# Fitting an antibody to a DUF2288 protein

The target was a DUF2288 domain-containing protein from Gammaproteobacteria. The site on it combined several helices with strand residues and nearby loops, offering both nonpolar side chains and exposed backbone.

Target sequence: MSSVPSRDELKAKLNLETSRIHWHDLQTYFARGQVVRVAPELDILEVAAELASDNKTRFQQWMQESKVGDVAADLAQAWYDRNAELWAVVIAPWVLVQDRSGRVLH

Starting antibody Fv: VH: QVQLVQSGAEVKKPGASVKVSCKAFGYNFDWHSIHWVRQAPGQGLEWVGWIYPFNGDKNYAQKFQGRVTMTRDTSISTAYMELSRLRSDDTAVYYCARSMQFGSAFDIWGQGTMVTVSS VL: DIQMTQSPSSVSASVGDRVTIACRASESVSNFFNWYQQRPGKAPQLLIYAVFLLESGVPSRFSGSGSGTDFTLTINSLQPEDFATYYCQQGYSAPHTFGGGTKLEIK

Predicted structure:
């Protein structure tokens, strides 16, 4: 019998597993439908926590707002051409990815 | 319009091979995996395998290993499935289907290709 | 391989009825779980993906629920066009197996 961790516990664990990865290295996951795009304005750890908790209400809302979803074909092509470096969080079987190249970081 | 158009019906004798084509229209063929699913008359759906058009990565159900070959030609946006050493129980409608990248669901299906194997 | 057990194999219902179809996976498939509708003589069509997300153009009378190994398709207020065969499918691992199907017939 397993218990569901608190949201804060889950985010802390996921933060330790966040990594940067290049799009060319994600092709197998992409081919298998396992990649989830996360908009640059969202907290990728919060999205991962929602997915891990099986609570889909916020996840569905983000999809309706086009902030979470597929890597569309034109974006996949653009990322491939430049071998984009993405932030990634693994919530098996999912790999969440976020392109932060357009963020202003000061 | 997004669609998959398959080659026409085939009648084959046991021991022969068949090659079914699946041409994609209206989307970037490279970035969506193509799955093959068959349905024997009056029966359910059976997954055969998939191919990723961009690089040719593929995976086959164990039942078909050694008899099926999946290929593609990205210059004409076409996927192929070849099944060899045909038996009467290979008689089925063979579908190609495009995979959504999220959730591994098949959102676009070809019209199906009837393959009949008889003596 | 992951076995998908669908029940019932057939159901008779009237227009306006509520119908529930169950599917059980032999091991967890997480959220890689989908439903298809197949009308006679036609290719299957995606109905629901990722357990509960409706494909574009699918009426809101369809809904999906469940998690892990136990999943349900619900059709509220059946319409004449809903009489078809329904298949569940797992996309978690190859081979991406389907349930045996549920034929929904007019009473």
């Amino acid at each position: 019998m397993s218990s569901v961790p608190s949201r804060d516990e889950l985010k802390a664990k996921l933060n330790l597993e966040t990594s940067r990865i290049h799009w060319h290295d994600l092709q197998t996951y992409f081919a298998r439908g396992q990649v989830v795009r996360v908009a640059p304005e969202l907290d990728i750890l919060e999205v991962a926590a929602e997915l891990a908790s099986d609570n889909k209400t916020r996840f569905q809302q983000w999809m309706q707002e086009s902030k979470v979803g597929d890597v569309a074909a034109d974006l996949a092509q653009a990322w491939y051409d430049r071998n984009a470096e993405l932030w990634a969080v693994v919530i098996a079987p999912w790999v969440l990815v976020q392109d932060r190249s357009g963020r202003v970081l000061h | 319009q997004v669609q998959l158009v398959q080659s026409g019906a085939e009648v084959k004798k046991p021991g022969a091979s068949v090659k079914v084509s699946c041409k994609a229209f209206g989307y970037n063929f490279d970035w969506h995996s193509i799955h093959w699913v068959r349905q024997a008359p009056g029966q359910g759906l059976e997954w055969v395998g998939w191919i990723y058009p961009f690089n040719g990565d593929k995976n086959y159900a164990q039942k078909f290993q050694g008899r099926v070959t999946m290929t593609r030609d990205t210059s004409i946006s076409t996927a192929y499935m070849e099944l060899s050493r045909l038996r009467s129980d290979d008689t089925a409608v063979y579908y190609c289907a495009r995979s959504m990248q999220f959730g591994s669901a098949f959102d676009i299906w070809g019209q199906g290709t009837m393959v009949t194997v008889s003596s | 391989d992951i076995q998908m057990t669908q029940s019932p194999s057939s159901v008779s219902a009237s227009v306006g009825d509520r119908v529930t179809i169950a599917c059980r996976a032999s091991e967890s498939v997480s959220n890689f779980f989908n439903w298809y509708q197949q009308r006679p003589g036609k290719a299957p069509q995606l109905l629901i993906y990722a357990v509960f997300l409706l494909e574009s153009g699918v009426p809101s009378r369809f809904s999906g629920s469940g998690s892990g190994t136990d999943f349900t398709l619900t059709i509220n207020s059946l319409q004449p066009e809903d009489f078809a065969t329904y298949y569940c499918q797992q996309g978690y691992s190859a081979p991406h197996t389907f349930g045996g199907g549920t034929k929904l017939e007019i009473k």

Numbering is sequential along each chain, and antibody residues are marked VH or VL. All structures and binding outcomes here came from computation, with nothing measured. A script chose the substitutions, making each candidate from the best design so far, called the working design.

## CDR-L3 and the target's proline loop

With VL Y92R, the antibody likely ranked below the starting design as a binder. The tyrosine had rested against target P93, a common pairing of an aromatic ring with proline. The arginine could not be placed reliably, so loss of that packing was only a possible cause.

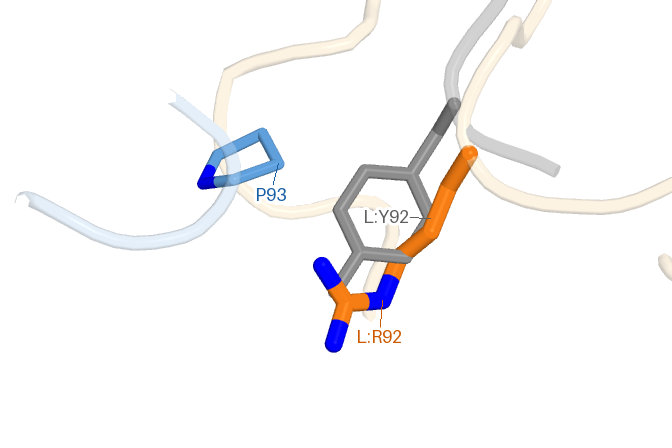
VL Y92R beside target P93, with the old side chain gray, the new one orange and the target blue. Throughout, dashed lines are the polar contacts of just the one model drawn; some don't hold up in repeat predictions, and the text doesn't count them.

## The heavy chain along the target's helices

Carrying VH S33A+Y52F, the candidate was predicted to bind like the working design, which stayed unchanged. Each substitution removed a hydroxyl and its hydrogen bond: from VH S33 to the target A31 backbone, and from VH Y52 to target Q27. A few contacts elsewhere also disappeared, but the phenylalanine lay against target F30 and A31, suggesting that ring packing could suffice here.

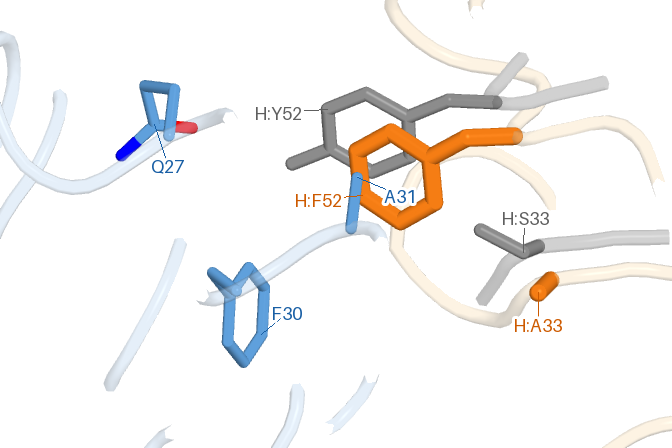
VH S33A+Y52F with target Q27, F30 and A31.

Once VH Y52A was introduced, the antibody became a far weaker predicted binder. Alanine lacks both the hydroxyl that reached target Q27 and the ring that covered target A31. Its placement was uncertain, but the contrast with phenylalanine pointed to the ring as the important part.

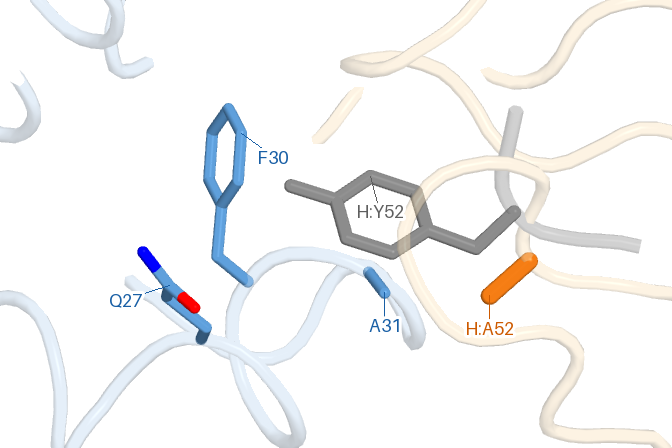
VH Y52A with target Q27, F30 and A31.

With VH N28S+K58T, the candidate likely ranked below the working design. VH N28 had only grazed target A73 and Q77, and VH K58 had made no consistent contact. Neither replacement had a dependable position, and the contacts did not explain the decline.

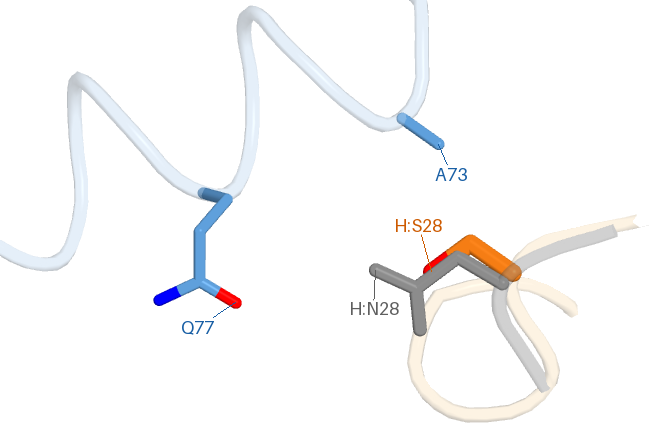
VH N28S near target A73 and Q77.

## CDR-H3 and the middle of the site

Carrying VH N28F+F102Y, the antibody was predicted to bind far worse. VH N28 was peripheral, whereas VH F102 had sat among target V36, F59, M63, D70 and W94. An added hydroxyl may have been unwelcome in that mostly nonpolar pocket, but the new pose was unreliable and neither substitution was tested alone.

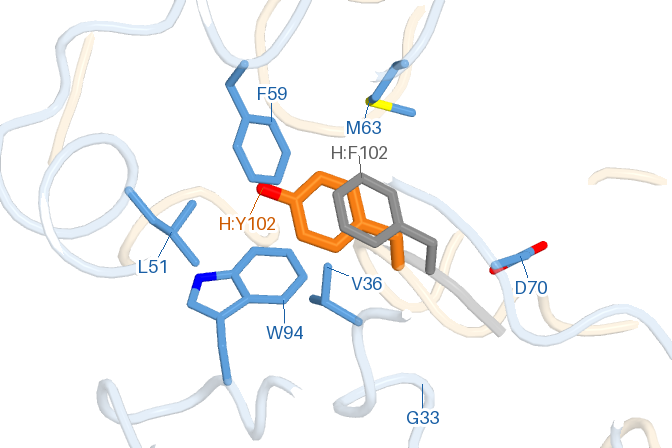
VH F102Y laid onto the earlier design's pose, among target V36, F59, M63, D70 and W94.

Once VH S99L + VL N31M went in, the candidate became a tighter predicted binder and the new working design. The serine had lacked a steady partner, while leucine reached target R32 and G33. In CDR-L1, the asparagine had touched target W94, and methionine extended to target L51 and F59 as well. The added packing plausibly outweighed a lost backbone hydrogen bond between VH G103 and target G33, though the credit could not be divided between the substitutions.

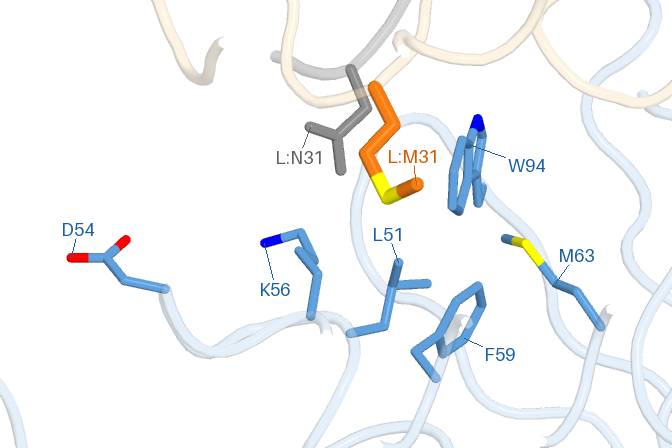
VL N31M with target L51, F59, W94 and their neighbours.

With VH Q101W+F102N, the antibody likely ranked far below this new working design. VH Q101 had hydrogen-bonded to the backbone of target F30, Q34 and V35; tryptophan instead leaned on target M63, G69 and D70. The asparagine only skimmed those same residues, giving up the phenylalanine's hold on the pocket. Either loss could have been costly, and new light-chain contacts did not make up the difference.

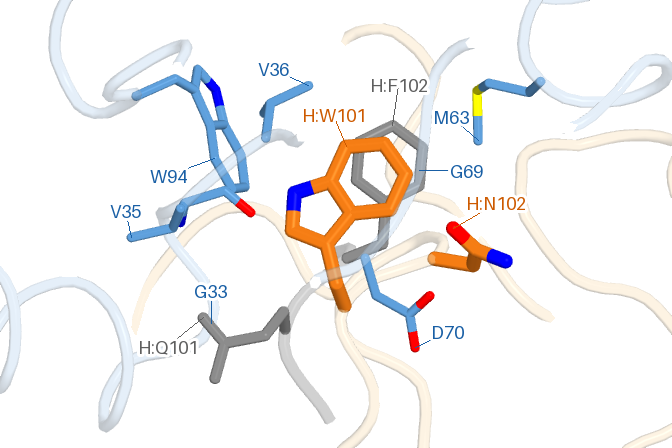
VH Q101W+F102N with target V35, V36, M63, G69, D70 and W94.

Carrying VH S33H+Q101R, the candidate was expected to bind far worse. Histidine exchanged serine's hydrogen bond for packing against target A31 and R32. Arginine replaced glutamine's backbone bonds with one to target V71 and formed a salt bridge with target D70. Meanwhile, VH N28 and W31 lost their hydrogen bonds to target Q77, and VH W50 left target A31. The larger side chains may have disturbed the surrounding fit.

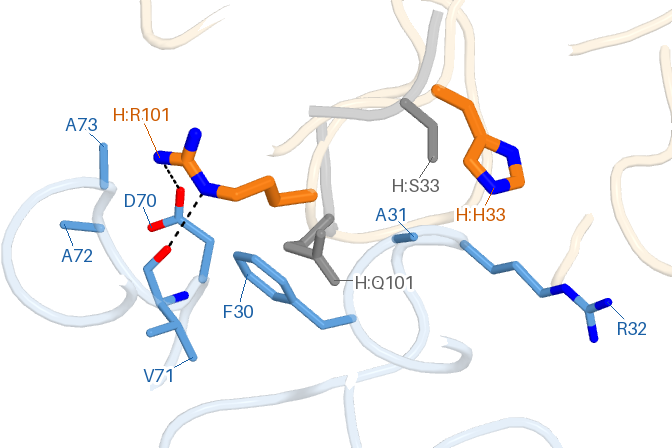
VH S33H+Q101R with target F30, A31, R32, D70 and V71.

Once VH Q101W + VL F52L was introduced, predicted binding became far weaker. Tryptophan again gave up glutamine's hydrogen bonds, this time contacting pocket residues including target V36, M63 and W94, while VH F102 lost touch with target V36. The neighbouring rings may have competed for space. The CDR-L2 substitution, which shifted a contact from target Q60 to K56, could also have contributed.

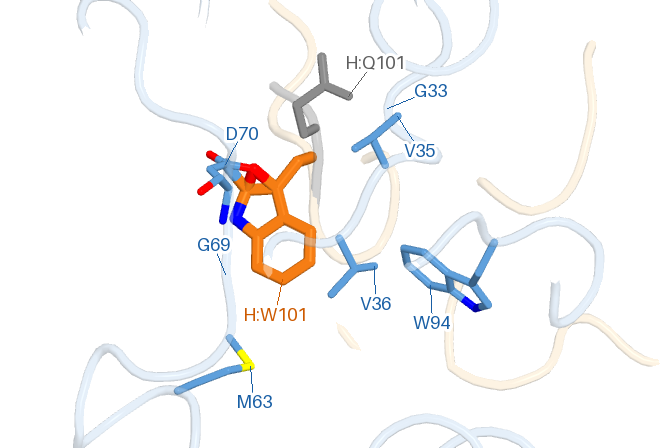
VH Q101W with target V36, M63, G69, D70 and W94.

With VH Y52R+L99I, the antibody likely ranked far below the working design. Neither new residue could be positioned with confidence. Losing the ring over target A31 fitted the earlier alanine result, although isoleucine, which branches closer to the backbone than leucine, might also have packed poorly against target R32 and G33.

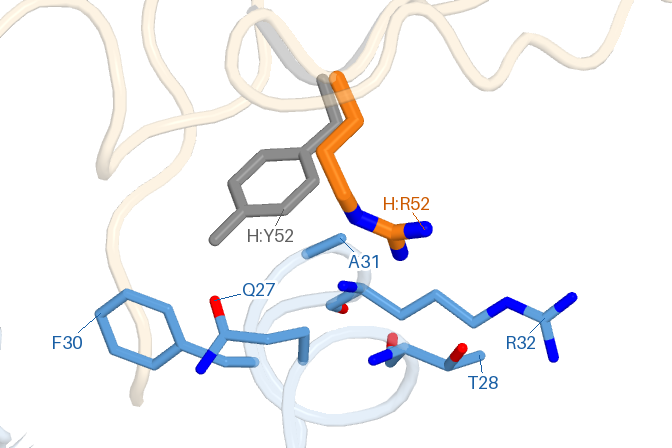
VH Y52R laid onto the earlier design's pose, near target Q27, T28, F30, A31 and R32.

## The CDR-L1 and CDR-L2 surface

Carrying VL F32E, the candidate was predicted to bind like the working design and was not kept. Phenylalanine had contacted target Q34, P93 and W94, whereas glutamate retained only P93. Apparently this position did not depend on an aromatic ring.

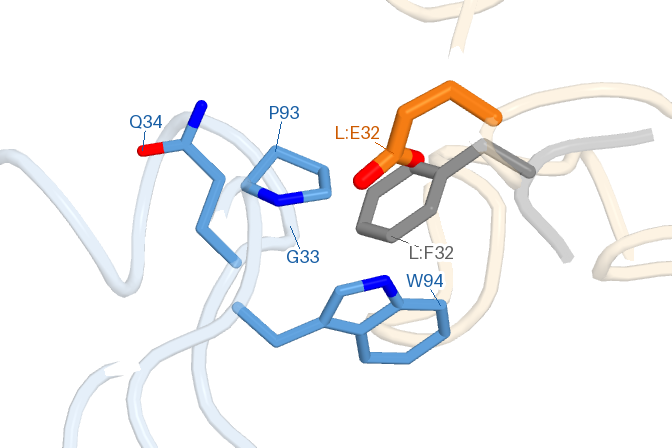
VL F32E with target G33, Q34, P93 and W94.

Once VL L53F was introduced, the antibody became neither a tighter nor a weaker predicted binder, so leucine stayed. Phenylalanine kept the contact with target M63 and added target Q60, but the extra reach brought no evident benefit.

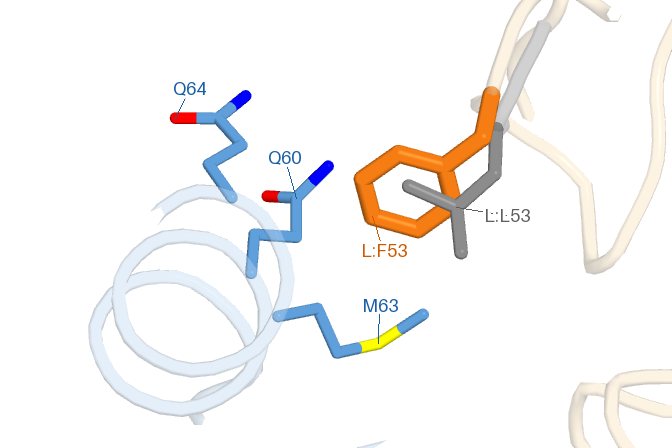
VL L53F with target Q60, M63 and Q64.

With VL F32M, the candidate likely ranked above the working design, and it took over that role. Methionine touched target Q34, P93 and W94, just as phenylalanine had, so the contacts alone did not explain the gain. A flexible nonpolar chain may have followed this surface better than a rigid ring or a charged glutamate.

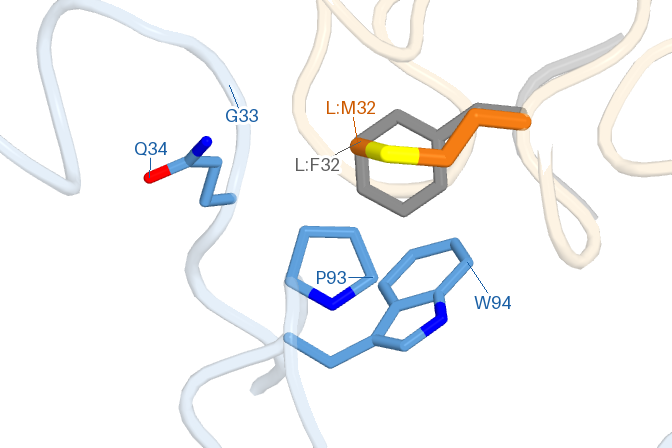
VL F32M with target G33, Q34, P93 and W94.

## CDR-L3 and the heavy-chain loops together

Carrying VH Q101T + VL Y92R, the antibody was predicted to bind better, and both substitutions were kept. Threonine preserved packing against target F30 and exchanged glutamine's bonds to the target F30 and V35 backbone for hydrogen bonds to target D70 and the V71 backbone. It may have satisfied polar partners without the bulk of tryptophan or arginine.

VL R92 lay against target P93, as the tyrosine had. That substitution alone had lowered predicted binding in the starting design, so either the threonine outweighed it or its effect depended on the other changes.

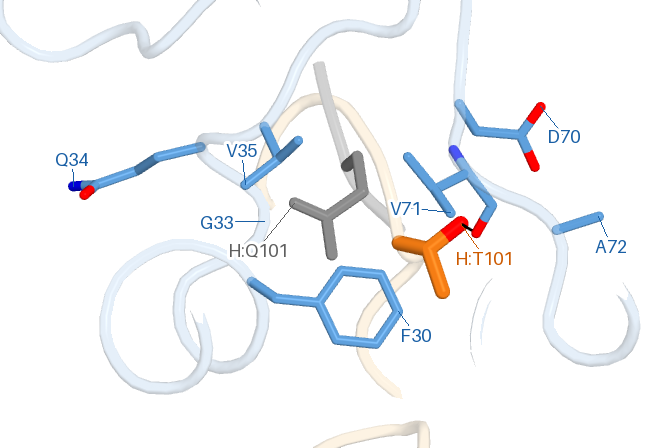
VH Q101T with target F30, V35, D70, V71 and their neighbours.

Once VH W31R + VL R92W went in, the candidate became a far weaker predicted binder. VH W31 had spanned target F30, A73, A76, Q77 and Y80 and hydrogen-bonded to Q77. Arginine kept only target F30 and A73, and bonded to target Q27 while VH Y52 lost its own bond there. Since the new VL tryptophan retained target P93 and added A92, losing the broad VH ring seemed the likelier cause, though it was not tested separately.

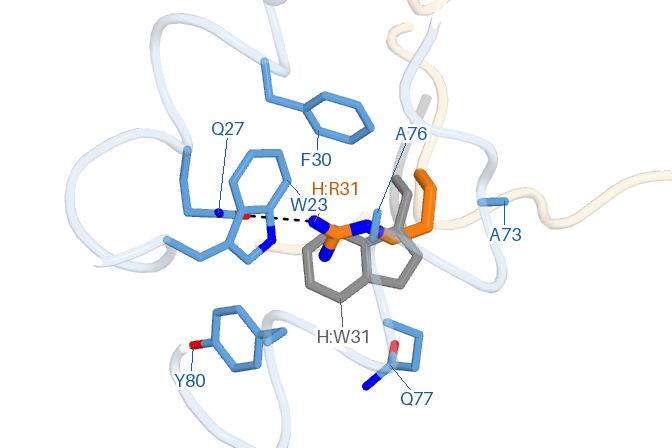
VH W31R with target Q27, F30, A73, A76, Q77 and Y80.

## The interface as a whole

The best design carried VH S99L+Q101T and VL N31M+F32M+Y92R. It ranked far above the start in predicted binding, with a confidently modelled interface.

Final sequence: VH: QVQLVQSGAEVKKPGASVKVSCKAFGYNFDWHSIHWVRQAPGQGLEWVGWIYPFNGDKNYAQKFQGRVTMTRDTSISTAYMELSRLRSDDTAVYYCARLMTFGSAFDIWGQGTMVTVSS VL: DIQMTQSPSSVSASVGDRVTIACRASESVSMMFNWYQQRPGKAPQLLIYAVFLLESGVPSRFSGSGSGTDFTLTINSLQPEDFATYYCQQGRSAPHTFGGGTKLEIK

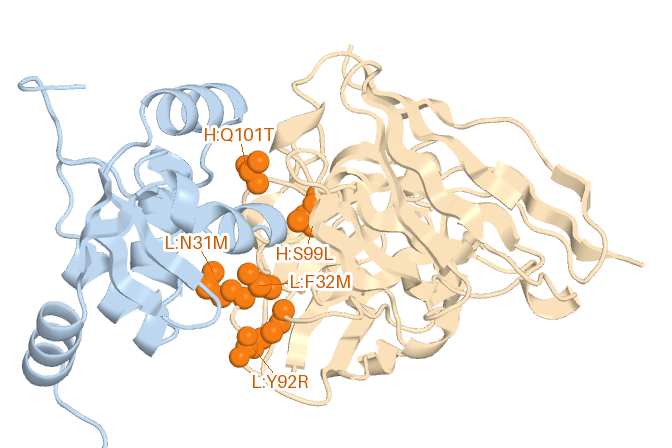
The final complex, with the target pale blue, the antibody pale orange and side chains that differ from the start as orange spheres.

The predictions favored a core of heavy-chain aromatics: VH W31 across the target helices from F30 to Y80, a ring at VH 52 over target A31, and VH F102 in the pocket around target V36, M63 and W94. Of these, only VH 52 was tested alone.

Around that core, they favored methionine at VL 32 against target P93 and W94. As parts of paired changes, they also favored nonpolar reach from VH L99 and VL M31, and a compact hydrogen-bonding residue at VH 101 facing target D70 and V71. Arginine at VL 92 was acceptable in the final setting but unfavorable in the starting one.

They disfavored designs that removed the ring at VH 31 or VH 52, made VH 102 more polar, or put a bulky side chain at VH 101, even one that gained a salt bridge.